# Substitutions in a nanobody against a yeast EH domain

The target is the EH domain of EH domain-containing and endocytosis protein 1 from Saccharomyces cerevisiae.

Target sequence: KKQQFDAIFDSLDKQHAGSLSSAVLVPFFLSSRLNQETLATIWDLADIHNNAEFTKLEFAIAMFLIQKKNAGVELPDVIPNELLQSPALG

Starting nanobody, numbered sequentially along the chain: QLQLVESGGGLVQAGGSMRLSCAASGSIDKLRIGWHRQAPGKQRELVAAIFLEMLIYDDSVKGRFTISRDNTKNTVYLQMNSLKVEDTAVYYCARLSRGGRRDEYWGQGTQVTVSS

Modelled complex:
């Protein structure tokens, strides 16, 4: 749920920058036990702004995809528009 | 335009080591850069890639090859150890597109030949 992901984002964003860098995010995501190729793919899908820094929305998308992959669901080729506007992430 | 230039190939005996360099004309710290290879009569295949702090390896090279990056020199390296005759190929450096599939640059490559 996006509210839970936002709370995690806020705990990681100690400088209140409104975005998280890969230096913070990659170690955090590696704790998910997914291999690095899968995490790179999730990163590419979630990084809407293509700048290697995640807003709360991008972080929530990445967390959602990590949870789905951990549950055995295959990753999409592109982020569906309905996911970007999903109540489950809202 | 970003340009990538490979160097460091040559002839080496099986079991030996070699390091390839991929010099970029601009910043690479946020780019997904990969090494591909093409052996005679085969299709080009991804060998290793580096993206941010993440390192990706084909299973055939895990434990033997190491990809690394020096952002101050805008250079990506491929350290190849315990080389096998099967590693003989032309090695290409490429910027990989989002999703890891589309190639934006394929230079002339550098020949690596592993002799028995």
């Amino acid at each position: 749920k996006k509210q839970q992901f936002d709370a995690i984002f806020d705990s990681l964003d100690k400088q209140h920058a409104g975005s998280l860098s890969s230096a913070v995010l990659v170690p955090f995501f590696l704790s998910s036990r997914l291999n690095q190729e899968t995490l790179a793919t999730i990163w590419d899908l979630a990084d809407i702004h293509n700048n290697a820094e995640f807003t709360k929305l991008e972080f929530a998308i990445a967390m959602f995809l990590i949870q789905k992959k951990n549950a055995g669901v295959e990753l999409p080729d592109v982020i569906p528009n309905e996911l970007l506007q999903s109540p489950a992430l809202g | 335009q970003l340009q990538l230039v490979e160097s460091g190939g040559g002839l080496v005996q099986a079991g030996g080591s070699m390091r390839l360099s991929c010099a970029a004309s601009g910043s690479i710290d946020k780019l997904r850069i990969g090494w591909h290879r093409q052996a005679p009569g085969k299709q080009r295949e991804l060998v290793a890639a580096i993206f941010l702090e993440m390192l990706i390896y084909d299973d055939s090279v895990k434990g033997r090859f190491t990809i690394s990056r020096d952002n101050t020199k805008n250079t990506v390296y491929l350290q190849m150890n315990s080389l096998k005759v099967e590693d003989t190929a032309v090695y290409y450096c490429a910027r990989l597109s989002r999703g890891g599939r589309r190639d934006e640059y394929w230079g002339q490559g550098t020949q690596v030949t592993v002799s028995s």

Every structure and binding outcome here is computed rather than measured.

## Step 1

Q: True or false: compared with the starting design, the binder substitutions F51->K and M54->F change predicted binding very little.

A: False; predicted binding improves greatly, and this becomes the running best. The starting design has no reliable placement on the target. Now, in CDR2, K51 rests against target A40 and forms a salt bridge with D44, while F54 nestles among target V26, L30, Q36, L39, A40 and W43. An aromatic ring plausibly suits this largely hydrophobic helical patch, as a positive charge suits D44, but this step cannot divide the credit.

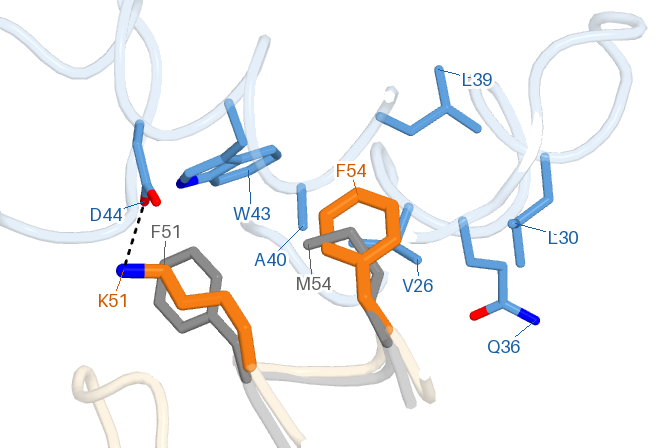
M54->F and F51->K beside target V26, L30, A40, W43 and D44, with old side chains gray, new ones orange and target residues blue. Each close-up shows one of several predicted models, with close polar atoms joined by dashes; the description keeps to bonds found in a majority of the models.

## Step 2

Q: Describe the change in predicted affinity resulting from K30->V and R32->T.

A: Predicted affinity holds steady, so neither substitution is kept. In CDR1, V30 lies against target N51 and A52 as lysine does. T32 gives up the arginine's salt bridge and only grazes target D44. Binder K51 shifts from target A40 toward W43 and D44, and binder R98 reaches target L45, which may offset the loss.

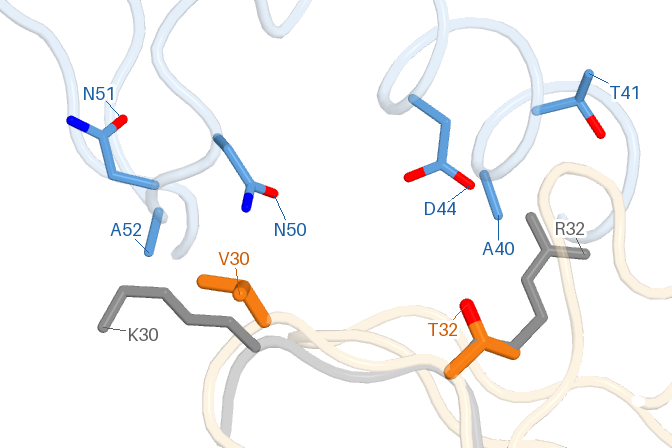
K30->V and R32->T beside target D44, N51 and A52.

## Step 3

Q: Does predicted binding survive K30->Y and L52->T intact?

A: No, predicted binding weakens sharply, and the running best stands. Beforehand, binder K30 touches target N51 and A52, and binder L52 sits against target S22, W43 and A52. Afterward, no dependable complex emerges. Since position 30 tolerates valine, the likelier cause is a short, polar threonine replacing leucine beside W43, though that substitution is not isolated.

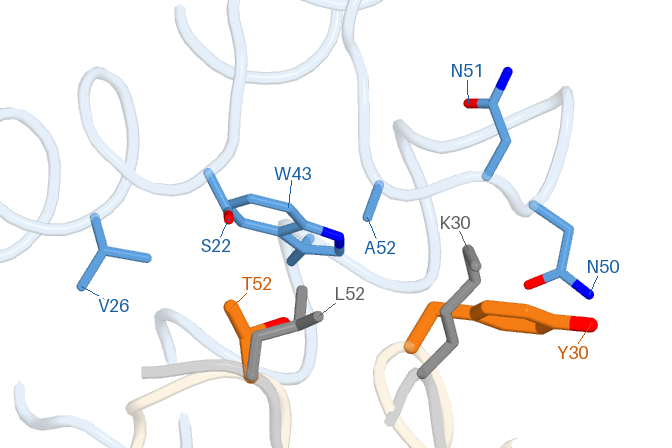
L52->T and K30->Y near target S22, W43, N51 and A52.

## Step 4

Q: Tell me whether E53->V with L55->Q affects how the nanobody binds.

A: It seems to: modelled binding weakens greatly, and both are discarded. In the running best, CDR2's E53 hydrogen-bonds to target S22 and leans on S22 and V26, while binder L55 bonds through its backbone to target Q36. The variant's placement is uncertain. A branched valine or a polar glutamine might disturb the loop on either side of F54.

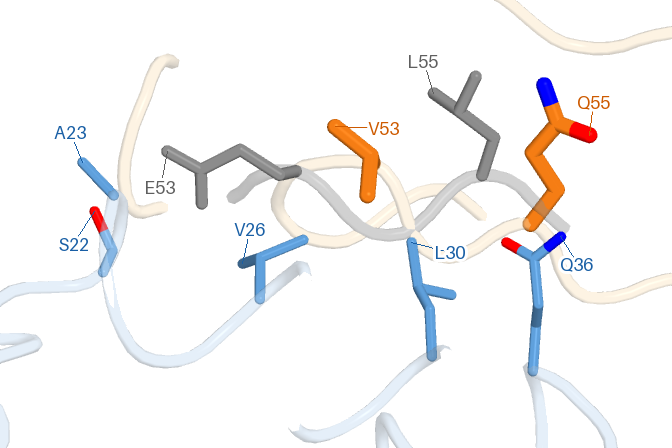
E53->V and L55->Q near target S22, V26 and Q36.

## Step 5

Q: Does E53->L reduce the binder's affinity for the target?

A: No, predicted affinity seems steady, and E53 stays. Leucine loses the hydrogen bond to target S22 but still touches V26. Binder L52 trades target A52 for V26, and binder R32 and R98 gain hydrogen bonds to target T41 and N50, respectively. The S22 bond thus appears replaceable, so its loss alone is unlikely to explain step 4.

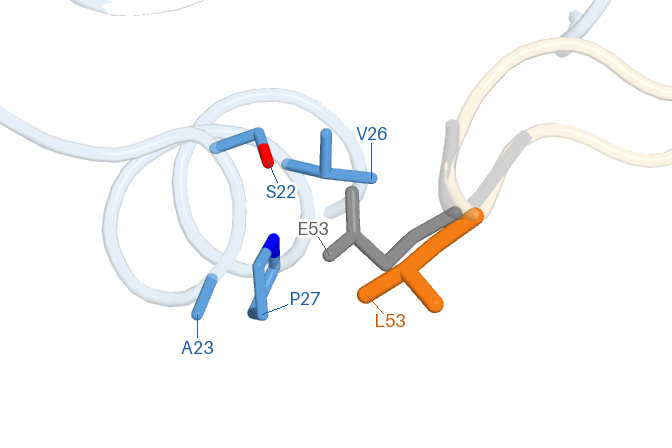
E53->L beside target S22, A23, V26 and P27.

## Step 6

Q: Do R32->Y and R98->H leave the binder's affinity intact?

A: No, predicted affinity drops, and both arginines remain. Y32 exchanges the salt bridge with target D44 for contact with A40. In CDR3, where R98 only brushes target T41 and D44, H98 touches L45 and makes backbone-mediated hydrogen bonds with T41 and D77. Binder G99 also bonds to T41. Removing positive charge near an acidic surface may outweigh these added contacts.

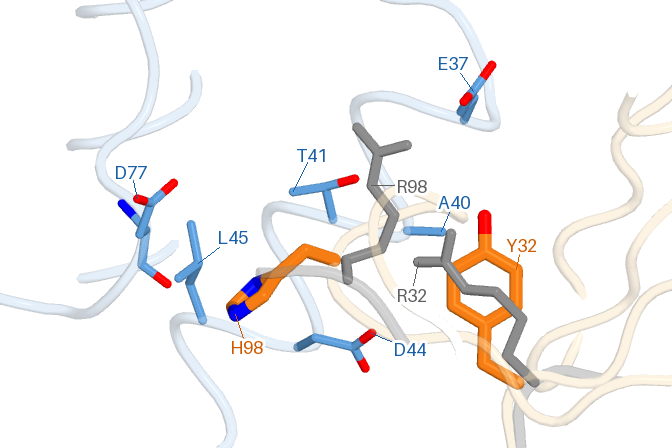
R98->H and R32->Y among target A40, T41, D44, L45 and D77.

## Step 7

Q: True or false: compared with the running best, K30->N and L96->A change predicted binding very little.

A: False; predicted binding improves, and both are carried forward. Where K30 simply rests on target N51 and A52, N30 hydrogen-bonds to the backbone and side chain of target N50, a job suited to its amide. Binder position 96 makes no lasting contact either way, but further along CDR3, G99 gains a backbone bond to target D44 and R101 a salt bridge with target D77. Alanine may let the loop resettle, so either substitution could be responsible.

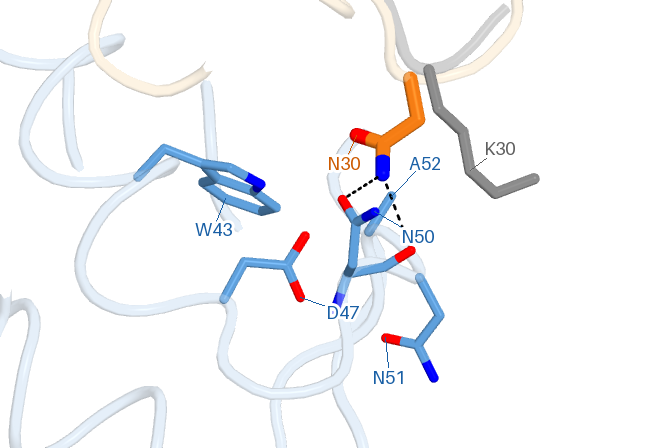
K30->N beside target N50, N51 and A52.

## Step 8

Q: Describe the change in predicted affinity resulting from D103->W.

A: Predicted affinity rises, and W103 joins the running best. Neither residue at this CDR3 position touches the target consistently, so contacts do not explain the gain. Removing a negative charge or altering the loop's shape might contribute.

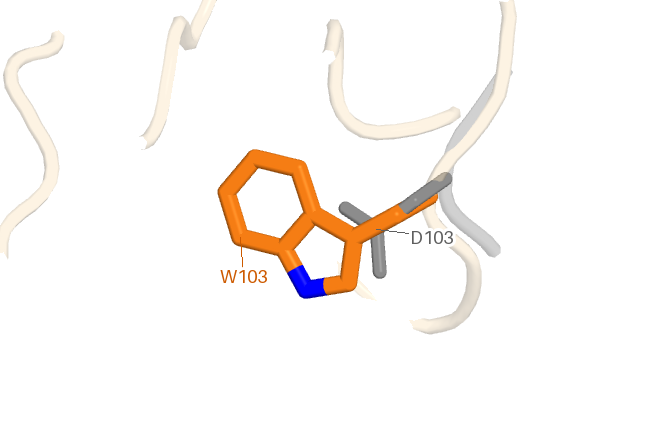
D103->W, with no target residue near enough to be drawn.

## Step 9

Q: Does predicted binding survive K51->W and I56->N intact?

A: No, computed binding weakens severely, and neither is kept. The running best has K51 against target A40 and paired with D44, and binder I56 against target E37. The variant cannot be placed with confidence. Tryptophan adds bulk and cannot form the salt bridge, while asparagine offers less nonpolar surface than isoleucine; either could unseat CDR2.

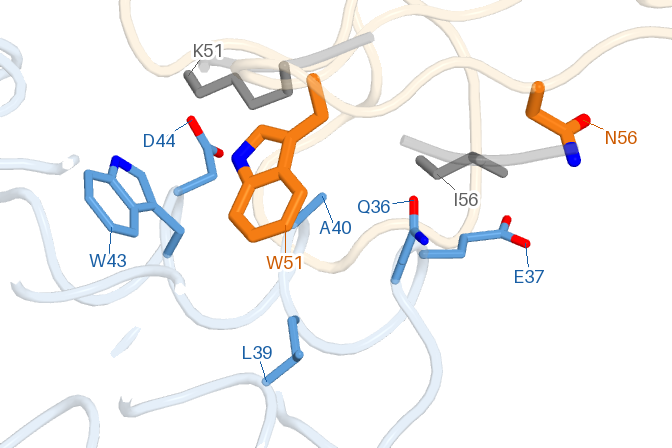
K51->W and I56->N near target E37, A40, W43 and D44.

## Step 10

Q: Tell me whether F54->V with R98->N affects how the nanobody binds.

A: It seems to: predicted binding is far weaker, and the running best is unchanged. Beforehand, F54 covers the target patch around V26, L39 and W43, and R98 by now hydrogen-bonds to target N50 and the backbone of D44 and D47. Afterward, there is no trustworthy bound arrangement. Both replacements are probably too short to reach all their predecessors' partners.

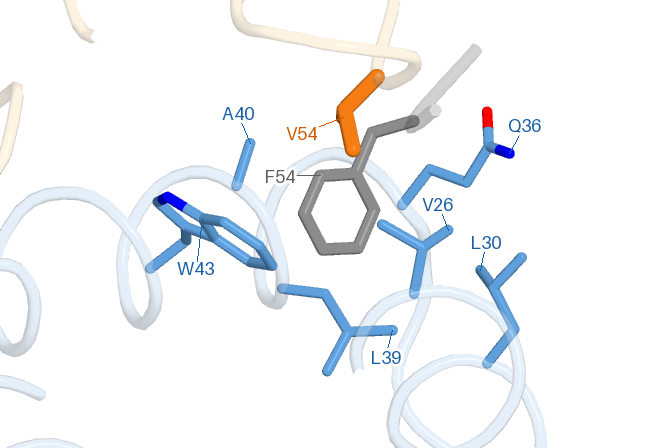
F54->V among target V26, L30, Q36, L39, A40 and W43.

## Step 11

Q: Do N30->K and K51->F reduce the binder's affinity for the target?

A: Yes, predicted affinity seems to decrease, so these reversions are dropped. K30 returns to target N51 and A52 without the bonds to N50. Binder F51 lies against target A40, W43 and D44 but cannot pair with the acid. Binder R98 also loses its bond to N50, and L52 its contact with target A52. Packing appears a poor exchange for these polar interactions, although the two effects are not separated.

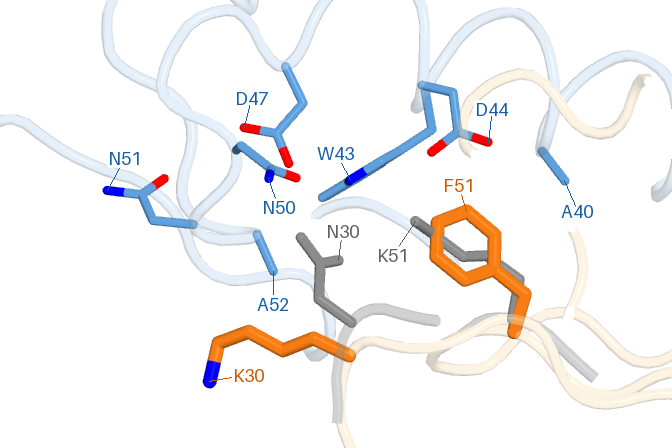
N30->K and K51->F near target A40, W43, D44, N50, N51 and A52.

## Step 12

Q: Do N30->Y and G99->L leave the binder's affinity intact?

A: Yes, predicted affinity is intact, but with no clear gain neither is adopted. Y30 keeps contact with target A52 and loses the N50 bonds. L99 preserves the backbone bond to target D44 and adds packing against T41, D44, L45 and D77, perhaps balancing that loss and contacts shed by binder K51, L52 and R98. Tolerance of Y30 here further implicates L52->T in step 3.

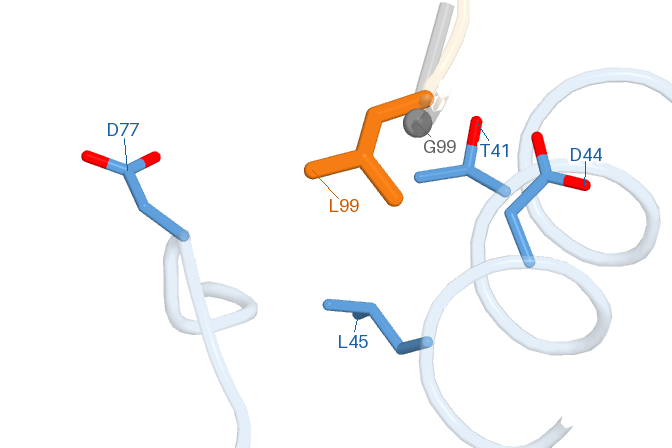
G99->L beside target T41, D44, L45 and D77.

## Step 13

Q: True or false: compared with the running best, K51->H and F54->M change predicted binding very little.

A: False; predicted binding deteriorates greatly, and both are rejected. H51 lacks the salt bridge and only skims target A40, W43 and D44. M54 retains target V26, L39, A40 and W43 but misses L30 and Q36, suggesting that a flexible chain fills the patch less well than a ring. Binder N30 also loses target A52, and R98 its bond to target N50.

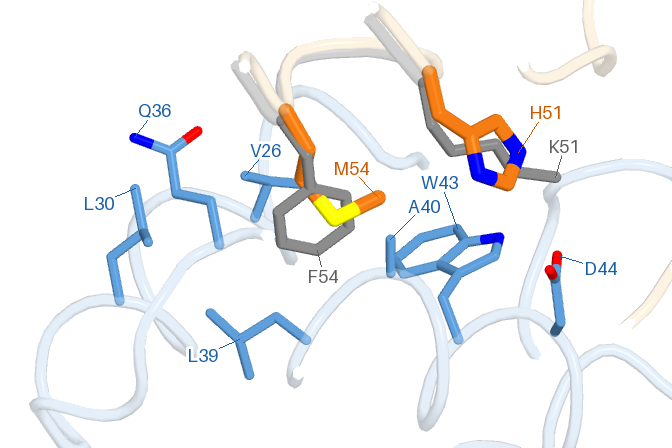
F54->M and K51->H among target V26, L30, Q36, A40, W43 and D44.

## Step 14

Q: Describe the change in predicted affinity resulting from K51->H alone.

A: Predicted affinity falls, and K51 stays. Histidine, shorter than lysine and mostly neutral, again makes only glancing contact and no salt bridge with target D44. Binder N30 also loses target A52 and its bond to the N50 backbone. The fall is smaller than in step 13, indicating that F54->M carries its own cost there.

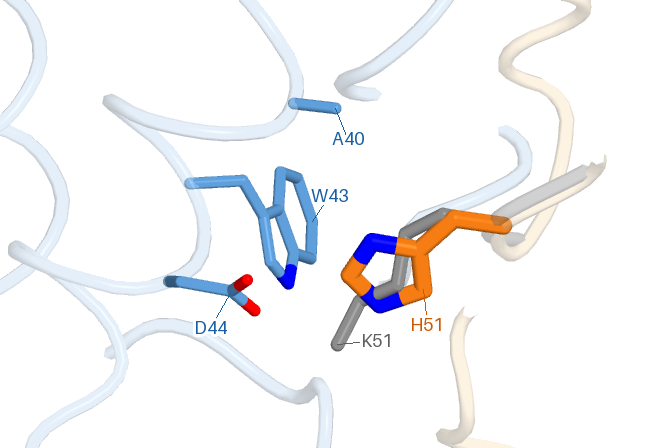
K51->H beside target A40, W43 and D44.

## What this target wants

The overall best design comes from step 8. It carries K30->N, F51->K, M54->F, L96->A and D103->W, has a confidently modelled interface, and is predicted to bind far better than the start.

Final sequence: QLQLVESGGGLVQAGGSMRLSCAASGSIDNLRIGWHRQAPGKQRELVAAIKLEFLIYDDSVKGRFTISRDNTKNTVYLQMNSLKVEDTAVYYCARASRGGRRWEYWGQGTQVTVSS

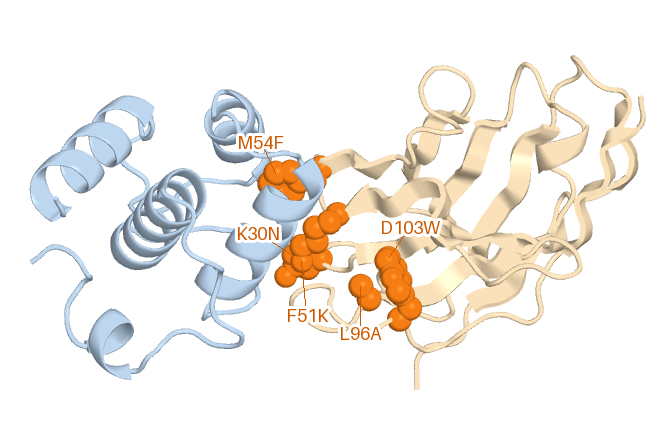
The final complex, with the target pale blue, the binder pale orange and side chains that differ from the start as orange spheres.

The predictions favor an interface built on CDR2, with an aromatic F54 in the target's hydrophobic patch around V26, L30 and W43, and a long, positive K51 paired with target D44. Less directly, they support a hydrophobic L52 beside target W43, a hydrogen-bonding N30 at target N50, and arginines at binder positions 32, 98 and 101 facing the acidic surface around target D44, D47 and D77. They also prefer tryptophan to aspartate at binder position 103, for reasons the contacts leave open.

Binder positions 30, 32, 53 and 99 each accept a replacement in at least one setting. The predictions disfavor removing the charge at 51 or the ring at 54. On the evidence of paired substitutions only, they also caution against shortening L52 or R98 and against making L55 or I56 polar.